Designing a minibinder against a Psychrobacter protein

A phenylalanine sits in a loop beside the strands that form much of this binding site. It belongs to the target, an endonuclease/exonuclease/phosphatase family protein from Psychrobacter. All structures and binding outcomes here are computed, not measured.

Target sequence: MLEDIAPKAVIDIPDIGLYQRFNRPPLVVRVDAFGQPITIITAHLKSKRAFFLRDESGNLLEDMDDPNIRVRAKLRSLCMRAAEAASIRMSIIERLRHTREPLILLGDMNDVTGSVTTQLMAETGEVNYDKGMRDVALFDAARIQARYGWMKDVAYTHIYQGMPEVIDQLFVSEEFLPDSKFSLGQVERVDYFNDHLKWDYADRVIDHGIIRAKIKLND

The 93-residue starting binder: GRRGEQAVFAIELDDNRLPVYAALVRYEDDPERRTRSFTLLVIFDGRRSEITLTYDDGRLVPAEVDDDFRVEVDVERDDDGRERQVAVIRPRR

Backbone model:
Amino acid sequence: MLEDIAPKAVIDIPDIGLYQRFNRPPLVVRVDAFGQPITIITAHLKSKRAFFLRDESGNLLEDMDDPNIRVRAKLRSLCMRAAEAASIRMSIIERLRHTREPLILLGDMNDVTGSVTTQLMAETGEVNYDKGMRDVALFDAARIQARYGWMKDVAYTHIYQGMPEVIDQLFVSEEFLPDSKFSLGQVERVDYFNDHLKWDYADRVIDHGIIRAKIKLND
Amino acid sequence: GRRGEQAVFAIELDDNRLPVYAALVRYEDDPERRTRSFTLLVIFDGRRSEITLTYDDGRLVPAEVDDDFRVEVDVERDDDGRERQVAVIRPRR
């Protein structure tokens, strides 16, 4: 069976057993519009919502109202998300070490950029002094964008109980750093579109903010 | 996002003359039928298409080809020798 990304990371999750899968398998696409293929990975990591045990018919096997059961169910979701993040990290390493193709990772990480699970996948800020290790690292497009003086009004993609969060992110490989000798271009700017989250929209088609990266390719 | 439409992500590539826009606009998963589908909005040089990639039991079904874009499937091997698929979207020339 062919998969876009193999779920190579394995974790033994209490009451679940070995977890070696994706709740939502990621997609890998190459876009080649200028003779330069760019690899795009979309990820939707396991949510923070409690994962309760169910039988094969979908019937609950646990009391969802028991607070200790809820803690275990949330722990299962965290472990699942971490395993998925690690599997994507392994695929990113393979792809970047062999092809030098520019790579963009984006999607719903279900946690903030600085979280342990998101950083396990993206490994931003984990780049060592060794320049060779930098070629497998990713970089947060919002942090490296060329625009200076960007107003701080409101980078968020989700509102939970009135609290705005950025749980959708966009990361790029070294080829999008202007100072890299492998530079293909740079992130010009990152925009967040989230007005639809603040109001009582009858249109509930999209319940996350939209993140857009504008990337300028070198001549 | 569990609905027929997901959070929209957009990448705009600007080659000074020929911007390319790609966004994932829909993901559907049916584990019982072992199918997954991904719908992408792709724009190149004023050409616009929604391209749906469909996987049946892990295999990419031949994608519908429109007049403006083509989809090719590359099969690669990872470091463990497992085969994997990559859909390559190109404008027609």

Each variant swaps binder residues in the template, the best design so far.

Binder Glu76, on strand 6, forms a salt bridge with target Arg30. What verdict would you give Glu76 to Met?

Result: Unfavourable; predicted binding goes down sharply, and the binder cannot be placed reliably. Losing the negative charge may contribute, but the cause is uncertain.

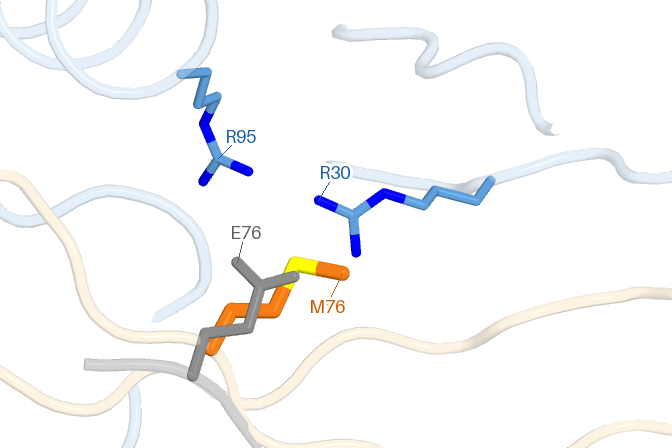
Glu76 to Met overlaid on the template's pose near Arg30 and Arg95, with the old side chain gray, the new orange and target residues blue. Each close-up shows one of several predicted models, with close polar atoms joined by dashes; only those that persist from model to model count as bonds in the text.

Binder Arg90, on strand 7, forms a salt bridge with target Asp32. Is Arg90 to Glu an upgrade?

Result: No, a predicted downgrade, with no dependable pose. An attractive pair of charges probably becomes a repulsive one.

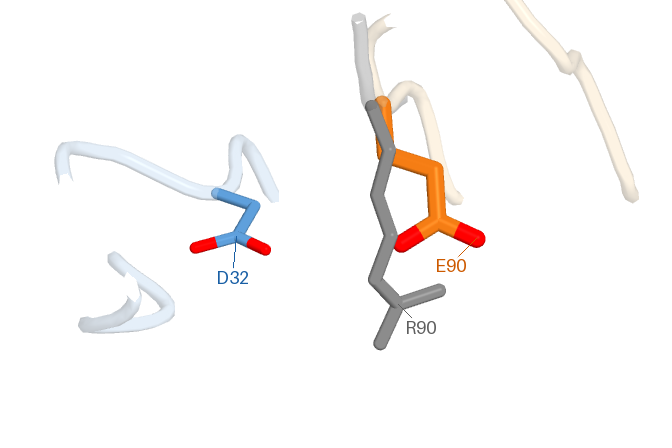
Arg90 to Glu beside target Asp32.

Binder Gln6 grazes target Ile206, while binder Ile89 rests on target Val29 and makes backbone hydrogen bonds with Arg30 and Asp32. Are Gln6 to Asp and Ile89 to Lys expected to increase affinity?

Result: No; a large decrease is expected, and the binding mode is unresolved. Both swaps put charge near hydrophobic side chains, so either could be responsible.

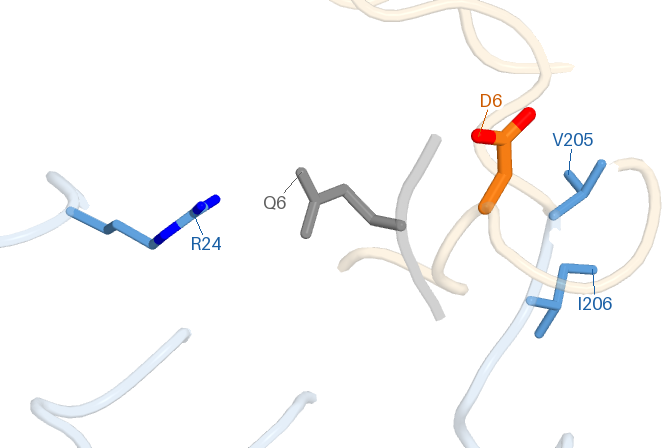
Gln6 to Asp overlaid near target Arg24, Val205 and Ile206.

Binder Gly1 brushes target Arg24. Binder Glu12 pairs its backbone with target Ala213 and Ile215 and forms a salt bridge with Lys214. How would binding shift with Gly1 to Lys and Glu12 to Arg?

Result: It would likely weaken greatly. No clear pose emerges. Each new positive charge could be repelled by its positive neighbour on the target.

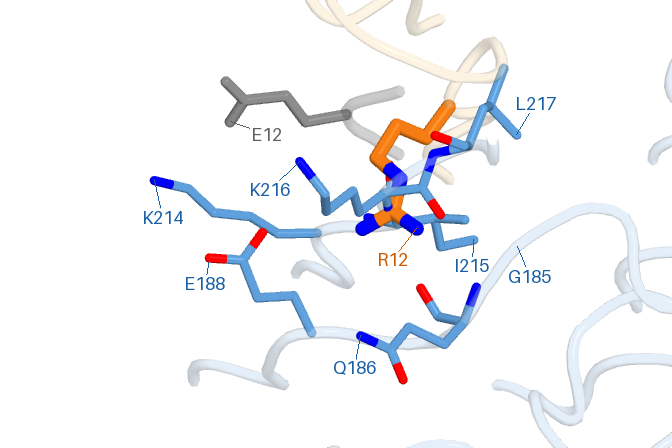
Glu12 to Arg overlaid near target Glu188, Lys214 and Ile215.

On strand 1, binder Ala7 lightly touches target Asp168 and His208, and binder Phe9 lies against target Leu106. What verdict would you give Ala7 to Ile with Phe9 to Tyr?

Result: Favourable; predicted binding goes up greatly, and this becomes the template. Ile7 reaches target His44, while Tyr9 keeps Leu106 and hydrogen-bonds to target Thr42. Extra bulk and a hydroxyl plausibly suit this partly polar patch, though the swaps' shares cannot be separated.

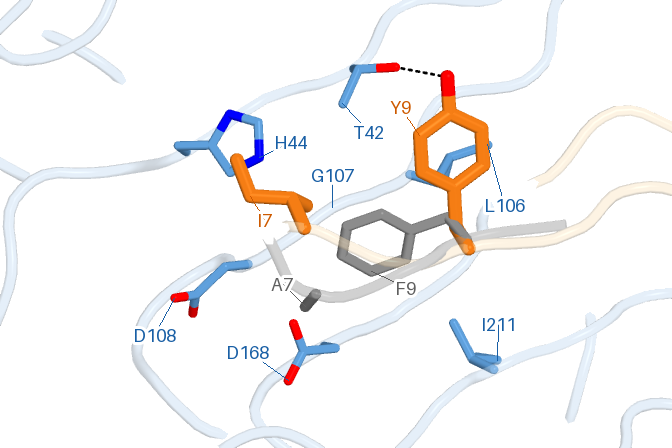
Phe9 to Tyr and Ala7 to Ile near target Thr42, His44 and Leu106.

Binder Arg90 still holds its salt bridge with target Asp32. Is Arg90 to Tyr an upgrade?

Result: No, a predicted downgrade. Tyrosine touches Asp32 but cannot form the salt bridge. Together with the glutamate variant, this suggests that positive charge matters here.

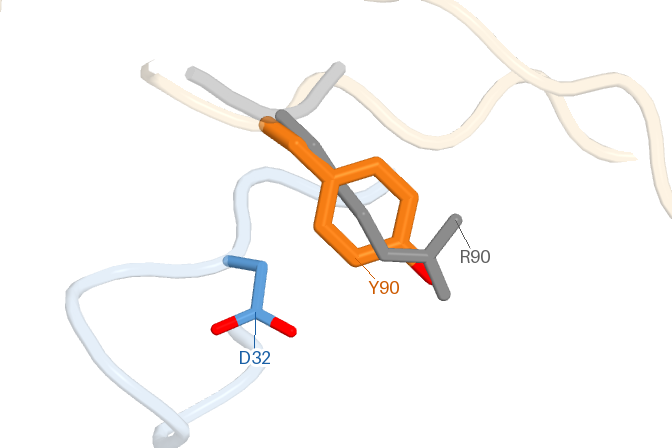
Arg90 to Tyr beside target Asp32.

Binder Tyr55, on strand 4, hydrogen-bonds to target Asp4 and leans on Leu27. Binder Val86, on strand 7, contacts target Val28, Val29 and Arg30. Are Tyr55 to Arg and Val86 to Gly expected to increase affinity?

Result: No; a steep decrease is expected, with no trustworthy placement. Arginine may suit the leucine poorly, and glycine removes packing and tends to destabilise strands.

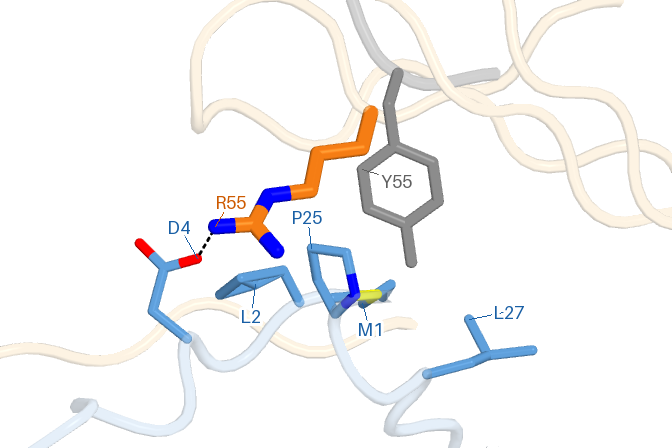
Tyr55 to Arg near target Asp4, Pro25 and Leu27.

Binder Val86 sits against target Val28, Val29 and Arg30. How would binding shift with Val86 to Thr alone?

Result: It would probably strengthen, and the swap joins the template. Threonine, branched like valine, keeps all three contacts. Binder Tyr55 gains contacts with target Pro25 and Pro26, and binder Leu60 with target Leu27, so a subtle repositioning may explain the gain. The Glu76 salt bridge disappears, suggesting it is dispensable.

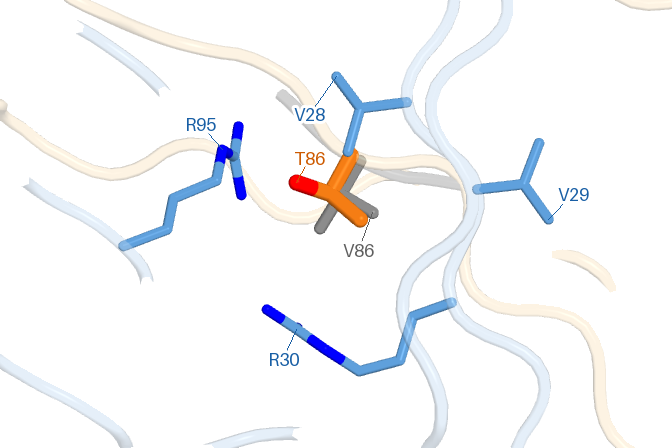
Val86 to Thr near target Val28, Val29, Arg30 and Arg95.

Binder Glu12 keeps its backbone pairing and rests on target Lys214. Binder Arg36, on strand 3, touches target Pro25 and hydrogen-bonds to the backbone of Phe22 and Asn23. What verdict would you give Glu12 to Asp with Arg36 to Lys?

Result: Unfavourable; predicted binding falls heavily, leaving no reliable pose. Both charges are conserved, so aspartate's shorter reach or lysine's poorer hydrogen bonding may be at fault.

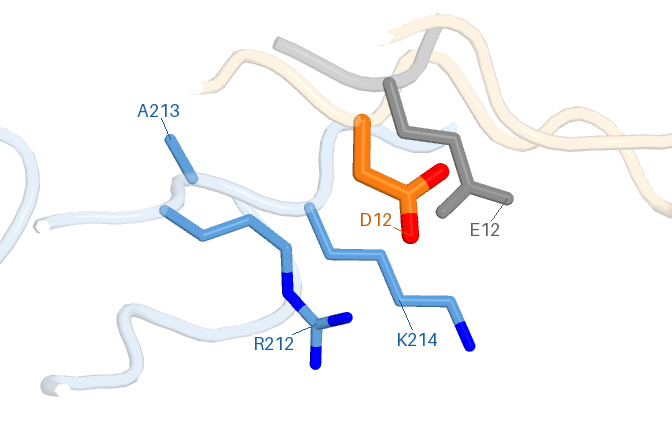
Glu12 to Asp near target Arg212, Ala213 and Lys214.

In this template, binder Tyr9 contacts target Leu106, Gly107 and Ile211 and hydrogen-bonds to Asp168 and the Asp108 backbone. Is Tyr9 to Ser an upgrade?

Result: No, a predicted downgrade. Only the Leu106 contact survives. A hydroxyl apparently needs the ring to carry it to its partners and fill the space.

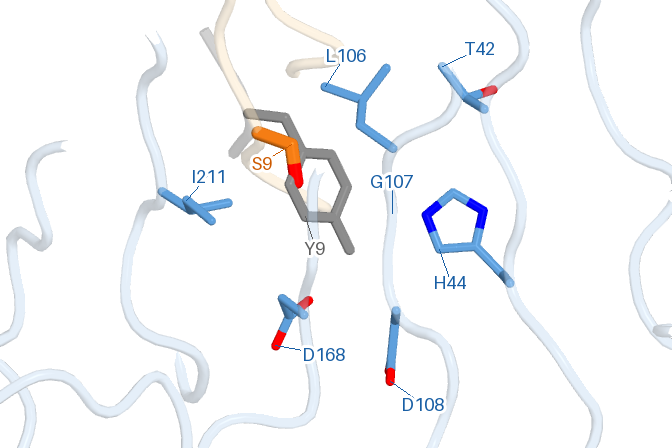
Tyr9 to Ser near target Leu106, Asp108, Asp168 and Ile211.

Binder Leu13, on strand 1, nestles among target Phe34, Ile38 and Ile215. Binder Arg82 touches target Met1 and hydrogen-bonds to the Pro7 backbone. Are Leu13 to Met and Arg82 to Gly expected to increase affinity?

Result: No; a large decrease is expected. Met13 trades Phe34 for target Leu217, and Gly82 has no lasting contact. Poorer hydrophobic fit, the lost hydrogen bond or both could explain it.

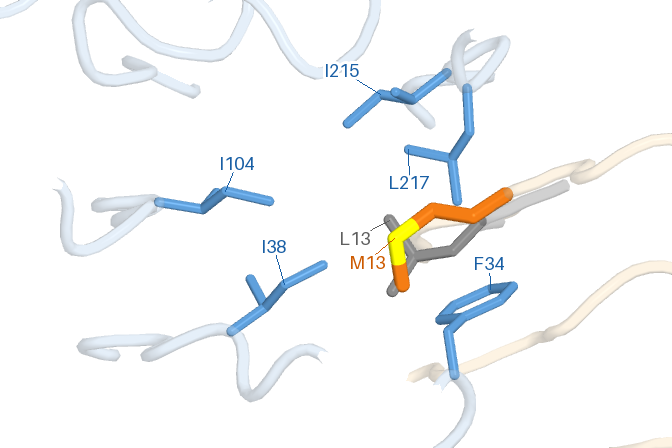
Leu13 to Met near target Phe34, Ile38, Ile215 and Leu217.

Binder Leu40, on strand 3, presses against target Val29. How would binding shift with Leu40 to Lys?

Result: It would likely weaken drastically, and the pose becomes uncertain. Burying a charge against valine is probably costly.

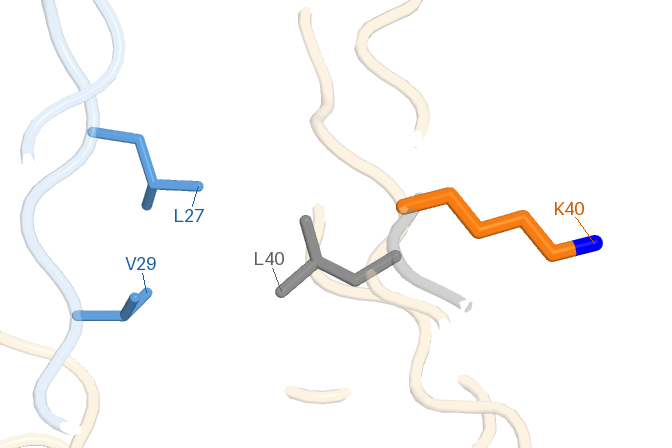
Leu40 to Lys near target Leu27 and Val29.

Binder Leu13 meets target Phe34, Ile38 and Ile215, while binder Phe38 covers target Leu27. What verdict would you give Leu13 to Val with Phe38 to Met?

Result: Unfavourable; predicted binding drops sharply. Met38 retains Leu27, but Val13 loses all three partners and touches only target Leu217. Valine may be too short, although the methionine could also contribute.

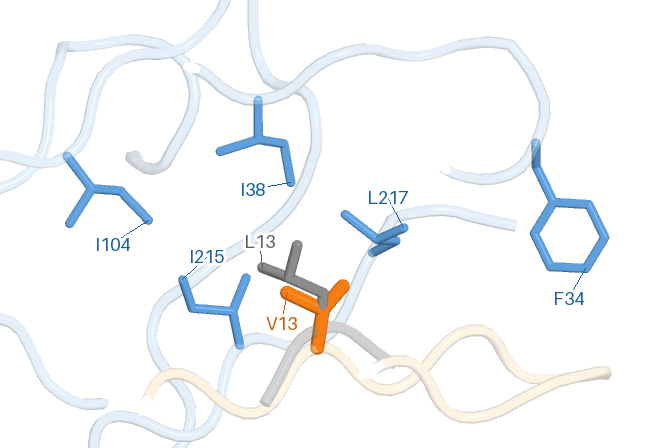
Leu13 to Val near target Phe34, Ile38, Ile215 and Leu217.

Binder Asp14 pairs its backbone with target Ile215 and Leu217. Binder Arg84 touches target Glu3 and Arg95 and forms a salt bridge with Glu94. Is Asp14 to Glu with Arg84 to Thr an upgrade?

Result: No, a predicted downgrade. Glu14 gains a salt bridge with target Lys214 but approaches the like-charged Glu188. Thr84 loses Glu94 and only skims the target's N-terminal residues. These costs may outweigh the new bridge.

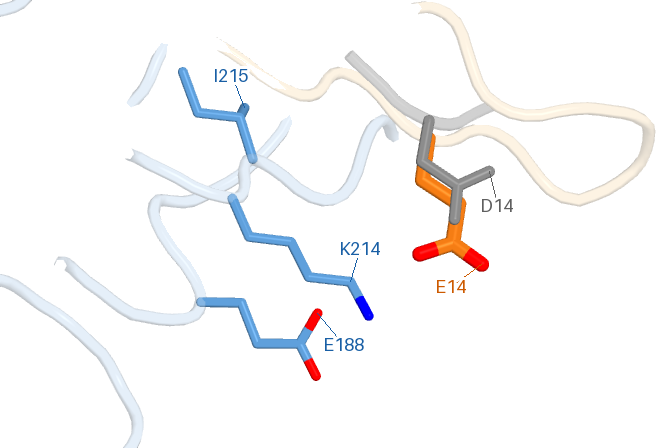
Asp14 to Glu near target Glu188, Lys214 and Ile215.

Binder Phe38, on strand 3, lies against target Leu27. Is Phe38 to Val expected to increase affinity?

Result: No; a decrease is expected. Valine hardly reaches Leu27, suggesting that this spot needs a larger hydrophobic side chain.

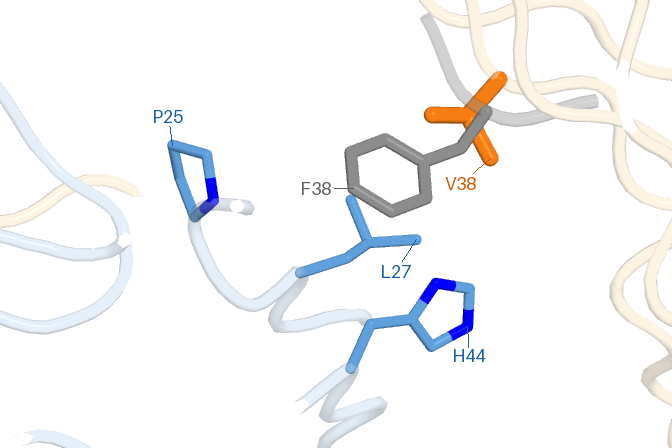
Phe38 to Val near target Pro25, Leu27 and His44.

Binder Leu18, in a loop, grazes target Phe34. Binder Glu83, on strand 7, makes backbone hydrogen bonds with target Met1 and Glu3. How would binding shift with Leu18 to Gln and Glu83 to Pro?

Result: It would probably strengthen, and both swaps are kept. Gln18 still only grazes Phe34, Pro83 has no persistent contact, and binder Glu12 regains its salt bridge with target Lys214. These contacts do not clearly explain the gain.

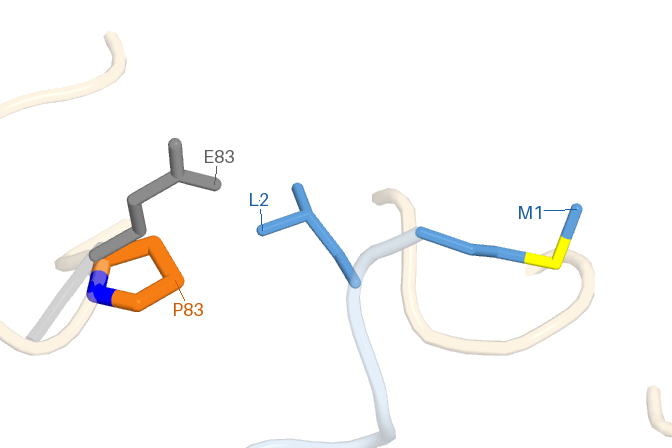
Glu83 to Pro near target Met1 and Leu2.

This last variant is the best overall, with a confidently modelled interface and far better predicted binding than the start. It carries Ile7, Tyr9, Gln18, Pro83 and Thr86.

Final sequence: GRRGEQIVYAIELDDNRQPVYAALVRYEDDPERRTRSFTLLVIFDGRRSEITLTYDDGRLVPAEVDDDFRVEVDVERDDDGRPRQTAVIRPRR

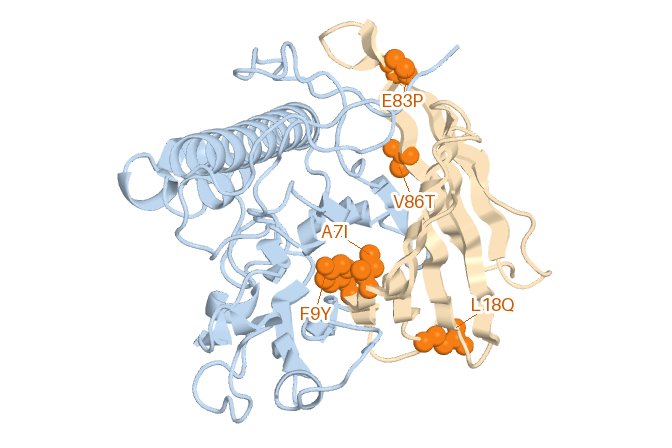
The final complex, with the target pale blue, the binder pale orange and the changed side chains as orange spheres.

The predictions favour a binder that pairs two strands with the target: positions 10, 12 and 14 along target Ile211 to Leu217, and positions 87 and 89 along target Val28 to Asp32.

For side chains, they favour tyrosine at binder position 9, reaching target Leu106 and Asp168, alongside isoleucine at 7. They also favour a bulky hydrophobe at 38 over target Leu27, leucine at 40 against Val29, threonine at 86, and arginine at 90 opposite Asp32. Leucine at 13, beside target Phe34, and glutamate at 12, beside Lys214, look worth keeping, though the evidence comes from paired swaps. So does the case for keeping binder Arg36, Tyr55, Arg84 and Ile89.

The models disfavour charges against hydrophobic patches, shrinking the aromatic side chains at 9 and 38, giving up the positive charge at 90, and methionine at 76.